Side-chain edits in a minibinder designed against a Paraburkholderia Nudix hydrolase domain-containing protein

The starting design is a 71-residue minibinder that lays its first strand alongside a strand of the target, a Nudix hydrolase domain-containing protein from Paraburkholderia. All structures and binding effects described here are computed, not measured.

Target sequence: MAMKHRATVICHEAGHVLLVARTLSRWALPGGRVKPGETLRDAALRELREETSLQAMNVTYLFQFGGIRTRHYVFVATLPGDAIPKPANEIERCGWFPVSRIASLPASVSTRGIVQLMGHAMGALKRPHEGMRAARRRLRKQNAGTLGAYEHAPTRKRGHAAKRGKRTLR

Starting design: QKSEEEAEKKKENYQETYPDSENFFFVQMDLFDPESGKYFRKYALFLAKKDEDGKYVLEQIGPASTEEIKR

Computed backbone of the complex, before any changes:
Amino acid sequence: MAMKHRATVICHEAGHVLLVARTLSRWALPGGRVKPGETLRDAALRELREETSLQAMNVTYLFQFGGIRTRHYVFVATLPGDAIPKPANEIERCGWFPVSRIASLPASVSTRGIVQLMGHAMGALKRPHEGMRAARRRLRKQNAGTLGAYEHAPTRKRGHAAKRGKRTLR
Amino acid sequence: QKSEEEAEKKKENYQETYPDSENFFFVQMDLFDPESGKYFRKYALFLAKKDEDGKYVLEQIGPASTEEIKR
Repeated sequence: MAMKHRATVICHEAGHVLLVARTLSRWALPGGRVKPGETLRDAALRELREETSLQAMNVTYLFQFGGIRTRHYVFVATLPGDAIPKPANEIERCGWFPVSRIASLPASVSTRGIVQLMGHAMGALKRPHEGMRAARRRLRKQNAGTLGAYEHAPTRKRGHAAKRGKRTLR
Repeated sequence: QKSEEEAEKKKENYQETYPDSENFFFVQMDLFDPESGKYFRKYALFLAKKDEDGKYVLEQIGPASTEEIKR
């Protein structure tokens, strides 16, 4: 099976990342396949706009994350200060989620992996024994003005449907 | 380029041994090391799995292949 190439976009603000979901789907980073004649950078900008209504000021390439069938080319977006995401096209929901919760969030495997690695790609990284101390010092400096403790999940309509929260499917 | 080839070969070997490969990921990222002031390209294989608390974690499989790059 031929490898699929996707432009995938991280929007990161105050310790949160922007995720989208189609109807009845797990959360995922915004993104999609490249159209004919389109660069990966242009695909990243277009997919972010089409899925979230956001017009990024720029996207910057960050890293590649390749599964068996899909290689993600991951970009980080620079957004205007007053940007408010709104789900568009086939996207039903948008939400800002704390990075610290990505490991337990019902998100795609690739989304969880990409978000867990983005900090390494965005900052300097050393071998685990030496680099951990330097990275922790840098994180303490960067967190001095943390604003991202608040939940930003979009409000969703809820019915009084029967409870189904007791299943973890196998 | 040699580092990239090593990582790709390692990924292929792991996928042959563990055919449920949807949890293996090849990663290429450029990193800045502030202590040396240099940029590196890292190639690494990761396995995504659940820990005992049900949290998804990425475990690096074997050592990464790296090469210095210029920026």

Binder Phe26 and Gln28 form backbone hydrogen bonds with target Gly66 and Gln64. Binder Phe25, Val27, Met29, Phe46 and Leu58 cover a largely nonpolar surface that includes target Phe63, Phe65, Val109 and Leu117, while binder Tyr56 bonds to the backbone of target Ala103. Each variant is made from, and compared with, the baseline, meaning the best design so far.

The first variant combines Q15R and L58R. Binder Gln15 grazes target Ile68 from the first helix, and Leu58, in the third strand, rests on target Gly113 and Leu117. The variant's predicted binding falls far below the baseline. No reliable pose emerges. Burying a charge against the target helix at position 58 is a plausible cause, although the edits are not separated.

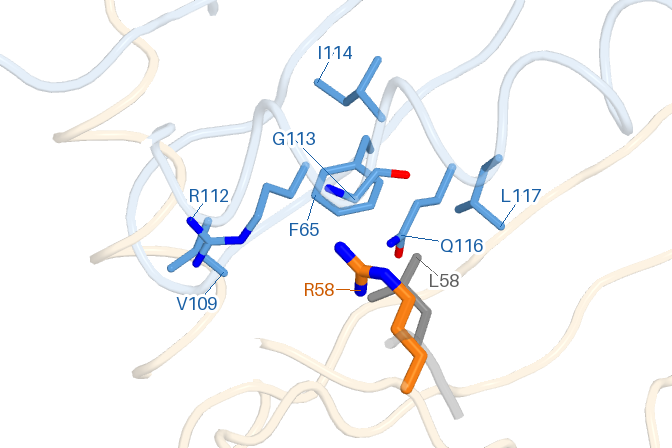
L58R, overlaid on the baseline pose near target Gly113 and Leu117, with the old side chain gray, the new one orange and target residues blue. The close-ups each come from a single predicted structure, whose polar contacts are dashed; the text goes by what most predictions agree on, which may be fewer bonds.

The next variant pairs K11L with M29Y. Binder Lys11, in the first helix, lies near the like charge of target Arg71, and Met29 fits among target Phe63, Leu117, His120 and Ala121. Predicted affinity decreases. The variant cannot be placed with confidence. A rigid, polar-tipped tyrosine may not fit where flexible methionine does, though K11L could also contribute.

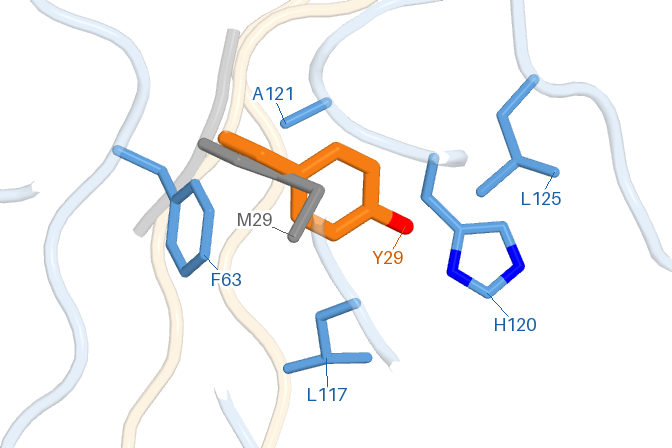
M29Y, overlaid on the baseline pose near target Phe63, Leu117, His120 and Ala121.

E16K and Y56W come next. Binder Glu16 has no lasting target contact, whereas Tyr56 lies against target Arg112 and hydrogen-bonds to Ala103 and Gln116. The predicted consequence is strengthened binding, and both edits enter the baseline. Lys16 still makes no steady contact. Trp56 keeps the earlier interactions and also packs against Ala103, so its broader ring is the likelier, though unproven, source of the gain.

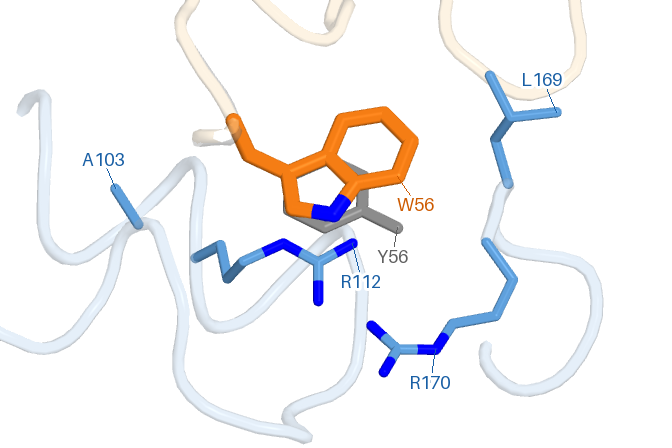
Y56W beside target Ala103 and Arg112.

F46Y adds a hydroxyl to a second-strand binder ring that leans on target Leu117. In the prediction this variant outperforms the baseline, and the edit is kept. Tyr46 touches the same leucine, so the contacts do not explain the improvement.

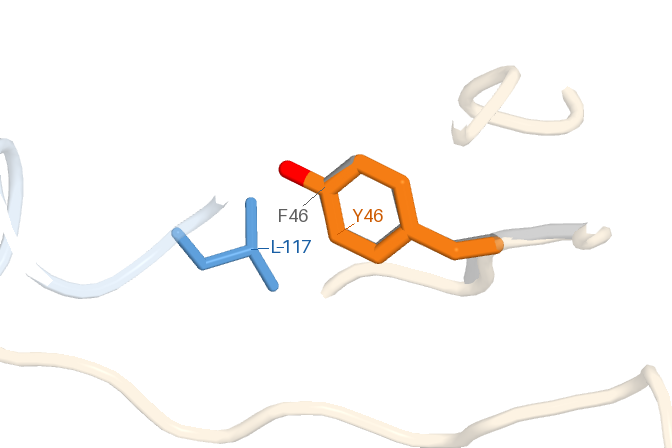
F46Y beside target Leu117, with the earlier binder overlaid on the new pose.

F25R replaces the first-strand binder ring that covers target Phe65, Gly67 and Val109. Computed affinity decreases. Arg25 reaches the same residues and adds a hydrogen bond to target Ser110. That bond presumably cannot repay the cost of exchanging an aromatic face for a charge on this nonpolar patch.

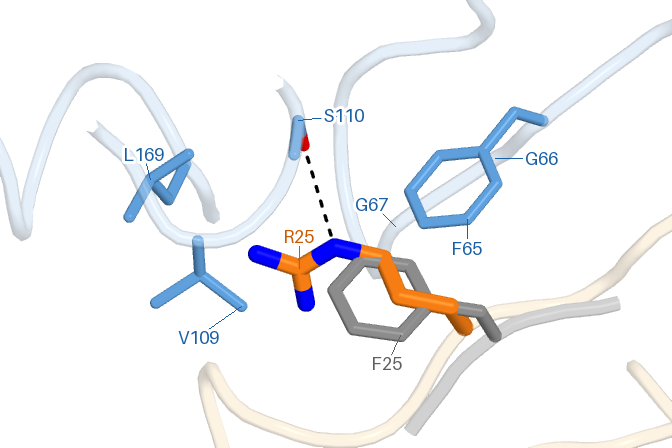
F25R among target Phe65, Gly67, Val109 and Ser110.

K11F and Q15K both alter the binder's first helix, where Lys11 sits near target Arg71 and Gln15 brushes target Ile68. The modelled result is stronger binding, and both edits are carried forward. Phe11 packs against target Gly67, and Lys15 against Ile68. Relief of charge repulsion and closer cover of this target loop may both help.

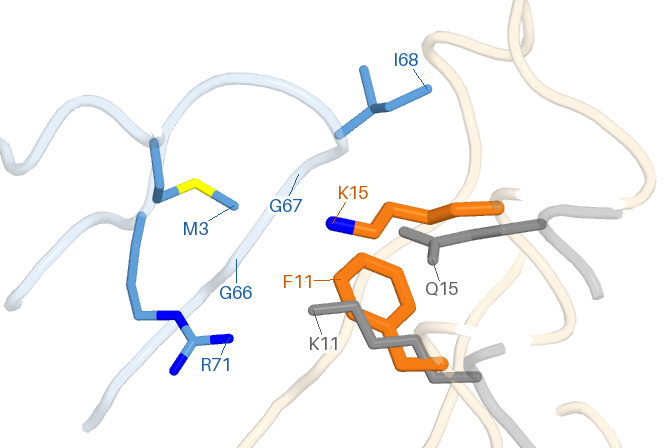
K11F and Q15K near target Gly67, Ile68 and Arg71.

S21P accompanies Y39W in the following variant. Binder Ser21, in a loop, just reaches target Ile68, and Tyr39, in the second strand, rests on target Ala124. Predicted binding parallels the baseline, which stays unchanged. Both new residues keep those contacts, but the pose shifts and others lapse, including binder Met29 with target Leu117. The larger ring brings no evident advantage.

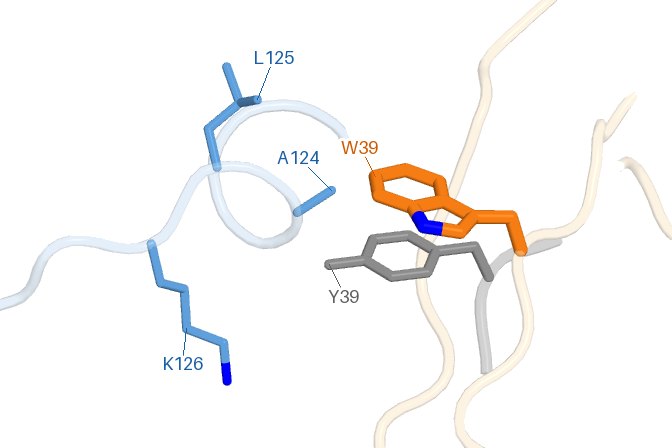
Y39W near target Ala124, Leu125 and Lys126.

F32V and K42P alter the binder's first and second strands. Phe32 lies on target Ala124, while Lys42 has no steady partner on the target. Predicted affinity drops sharply. No dependable pose is found. Valine may be too short to reach Ala124, and proline, lacking a backbone amide hydrogen, may disrupt the binder's sheet.

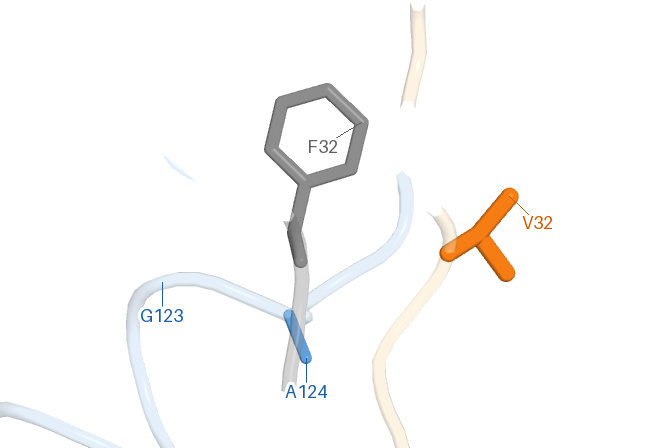
F32V, overlaid on the baseline pose near target Gly123 and Ala124.

Another variant combines Y18V, S21P, F24L and A48I. Binder Tyr18 and Ser21 skim target Ile68, Phe24 skims Gly66 through Ile68, and Ala48, in the second strand, only just meets target Val109. The expected consequence is strengthened binding, and all four edits join the baseline. Val18 loses its contact, Pro21 and Leu24 remain marginal, and Ile48 now packs against Val109. Binder Phe11 and Glu22 also gain contact with target Ile68, and Phe25 with Ser110. Isoleucine plausibly fills a nonpolar gap, but its share of the gain is not isolated.

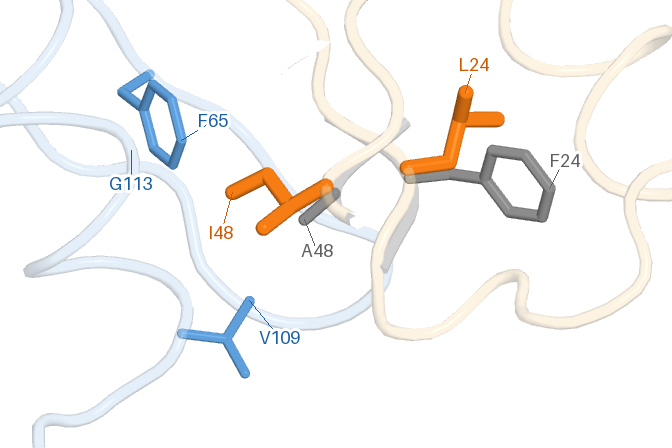
F24L and A48I with target Phe65, Val109 and Gly113.

F25Y, Q28E, L58M and E59D are introduced together. Binder Phe25 spans target Phe65 through Gly67, Val109 and Ser110, Gln28 pairs with target Gln64, Leu58 meets target Gly113, Gln116 and Leu117, and Glu59 has no steady contact. Modelled binding matches the baseline, and the edits are not retained. Glu28 adds a hydrogen bond to Gln64, while Tyr25 loses Gly66, Met58 loses Gln116, and binder Trp56 loses its bond to Gln116. Small gains and losses may cancel, with position 25 still aromatic and position 58 still nonpolar.

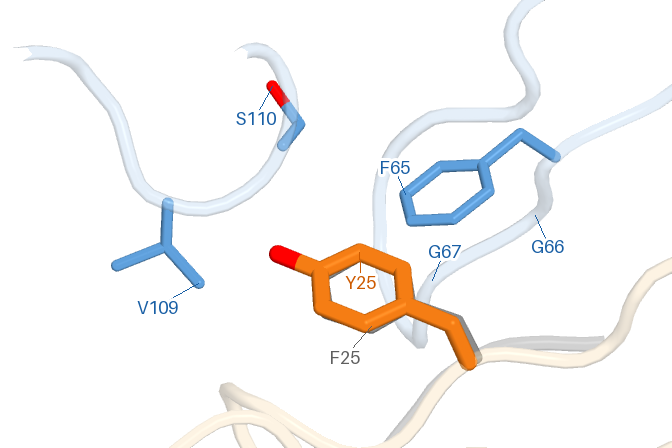
F25Y among target Phe65, Gly67, Val109 and Ser110.

K2T changes a residue near the start of the binder's first helix that has no steady target contact. Predicted affinity is maintained, and the baseline stands. Thr2 likewise stays off the interface, which probably explains the indifference.

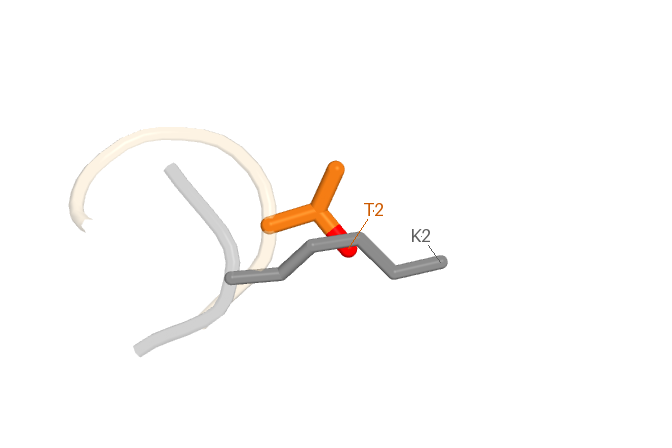
K2T, with the earlier binder overlaid on the new pose and no target residue close enough to draw.

F11L and F32V replace two binder rings, Phe11 on target Gly67 and Ile68 and Phe32 on target Ala124. The computed consequence is greatly weakened binding. Leu11 loses steady contact, Val32 scarcely reaches Ala124, and the pose shifts, separating binder Leu31 from target His120 and Tyr39 from Ala124. Both substitutions also appeared in earlier weakened variants, which suggests that these sites need a large ring's reach, though neither is tested alone.

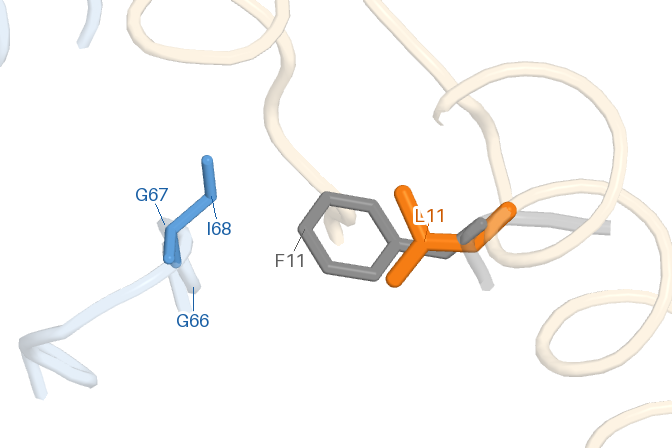
F11L beside target Gly66, Gly67 and Ile68.

D53K and K70E reverse the charges of two binder loop residues without lasting target contacts. Predicted binding is on a par with the baseline, so neither is kept. The new residues also lack partners. The pose shifts and binder Leu31 and Tyr39 lose their contacts, apparently at little cost.

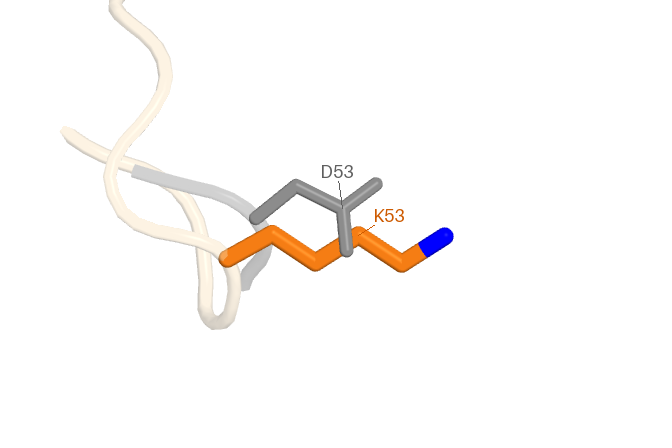
D53K, with the earlier binder overlaid on the new pose and no target residue close enough to draw.

K42V and S65L affect the binder's second and fourth strands, at sites with no steady target contact. Modelled affinity is maintained, and the baseline is unchanged. Neither new side chain engages the target steadily, and a shift in pose removes contacts such as binder Phe11 with target Gly67. Position 42 thus appears to tolerate valine, a good strand former.

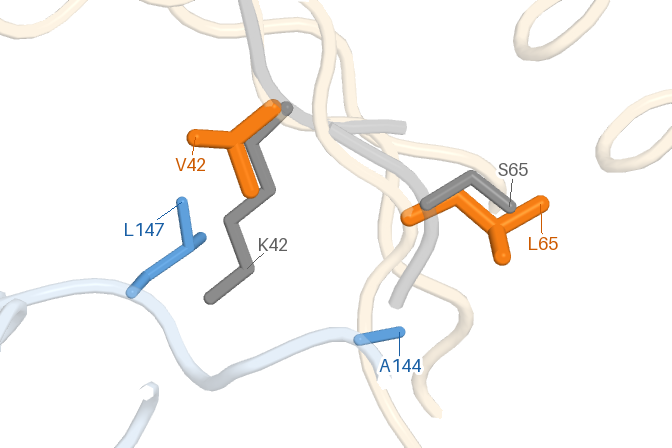
K42V and S65L with target Ala144 and Leu147, the earlier binder overlaid on the new pose.

S65L is then made alone, again replacing the binder serine that has no target partner. The predicted consequence is preserved binding, and the edit is not adopted. Leu65 finds no partner either, and the pose again shifts. Extra nonpolar surface seems to offer nothing here.

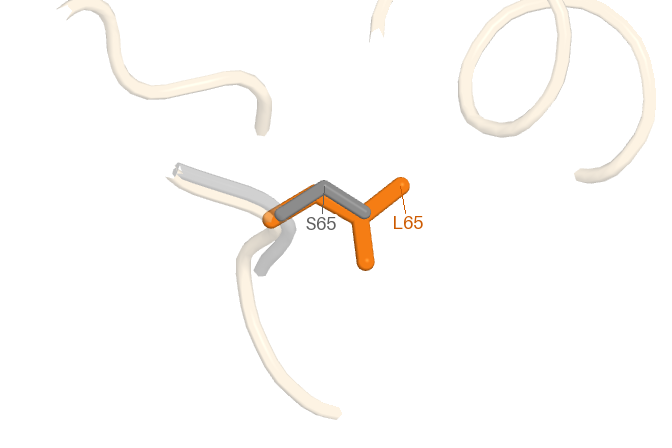
S65L, with the earlier binder overlaid on the new pose and no target residue close enough to draw.

T66S and K70E alter the binder's fourth strand and the following loop, where neither residue holds a target contact. Computed binding parallels the baseline, which is retained. Both sites remain unengaged. Elsewhere, binder Phe32 gains target Arg127 while Tyr39 loses Ala124, perhaps an even exchange.

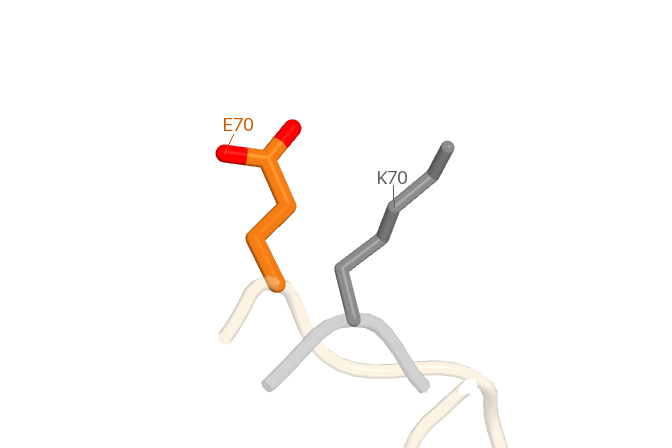
K70E, with no target residue close enough to draw.

E22F is paired with K55M. Binder Glu22, in a loop, lies against target Ile68 and forms a salt bridge with Arg69, while Lys55, in the third strand, rests on target Ala103. Predicted affinity is maintained, and the edits are set aside. Phe22 packs against Ile68 and Arg69, and Met55 extends to target Ser104. The added packing may offset the lost salt bridge.

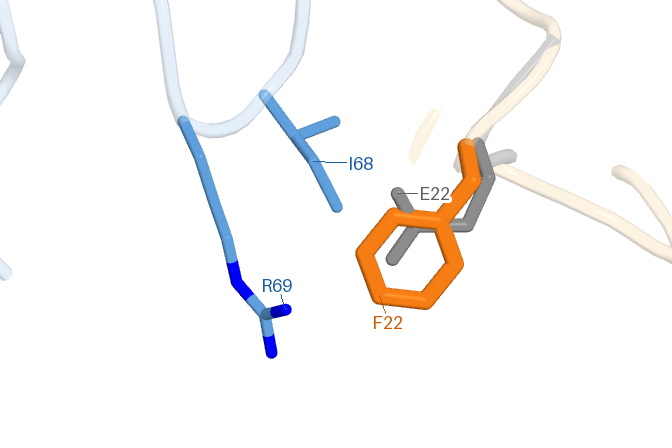
E22F beside target Ile68 and Arg69.

The best design overall carries K11F, Q15K, E16K, Y18V, S21P, F24L, F46Y, A48I and Y56W. It has a confidently modelled interface and is predicted to bind far better than the starting design.

Final design: QKSEEEAEKKFENYKKTVPDPENLFFVQMDLFDPESGKYFRKYALYLIKKDEDGKWVLEQIGPASTEEIKR

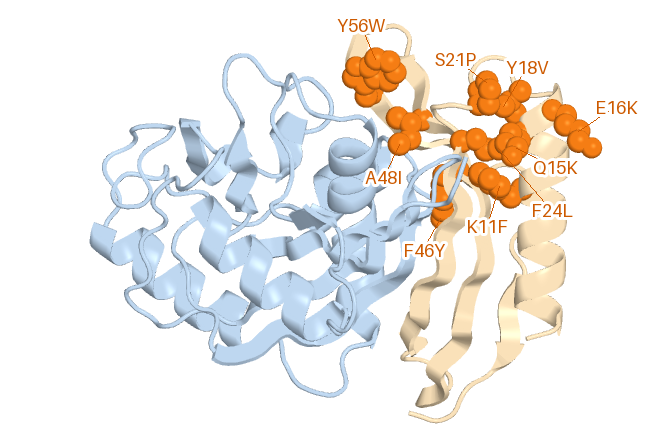
The final complex, with the target pale blue, the binder pale orange and side chains that differ from the start shown as orange spheres.

For this target, the predictions favor a binder strand whose backbone pairs with target Gln64 and Gly66, flanked by nonpolar side chains. On the binder, these include an aromatic ring at 25 over target Phe65 and Val109, and Val27, Met29, Tyr46 and leucine or methionine at 58 around target Leu117. Though introduced alongside other edits, Ile48 against target Val109, Trp56 against Ala103 and Arg112, and Phe11 with Lys15 on the Gly67–Ile68 loop all accompany predicted gains. Binder Phe32 appears worth keeping against target Ala124.

The predictions disfavor arginine at binder position 25 and, less certainly because the edits were paired, arginine at 58, tyrosine at 29, proline at 42 and smaller aliphatic residues in place of the rings at 11 and 32. The edits tried at binder positions 2, 53, 65, 66 and 70, which lack steady target contacts, leave predicted binding about the same.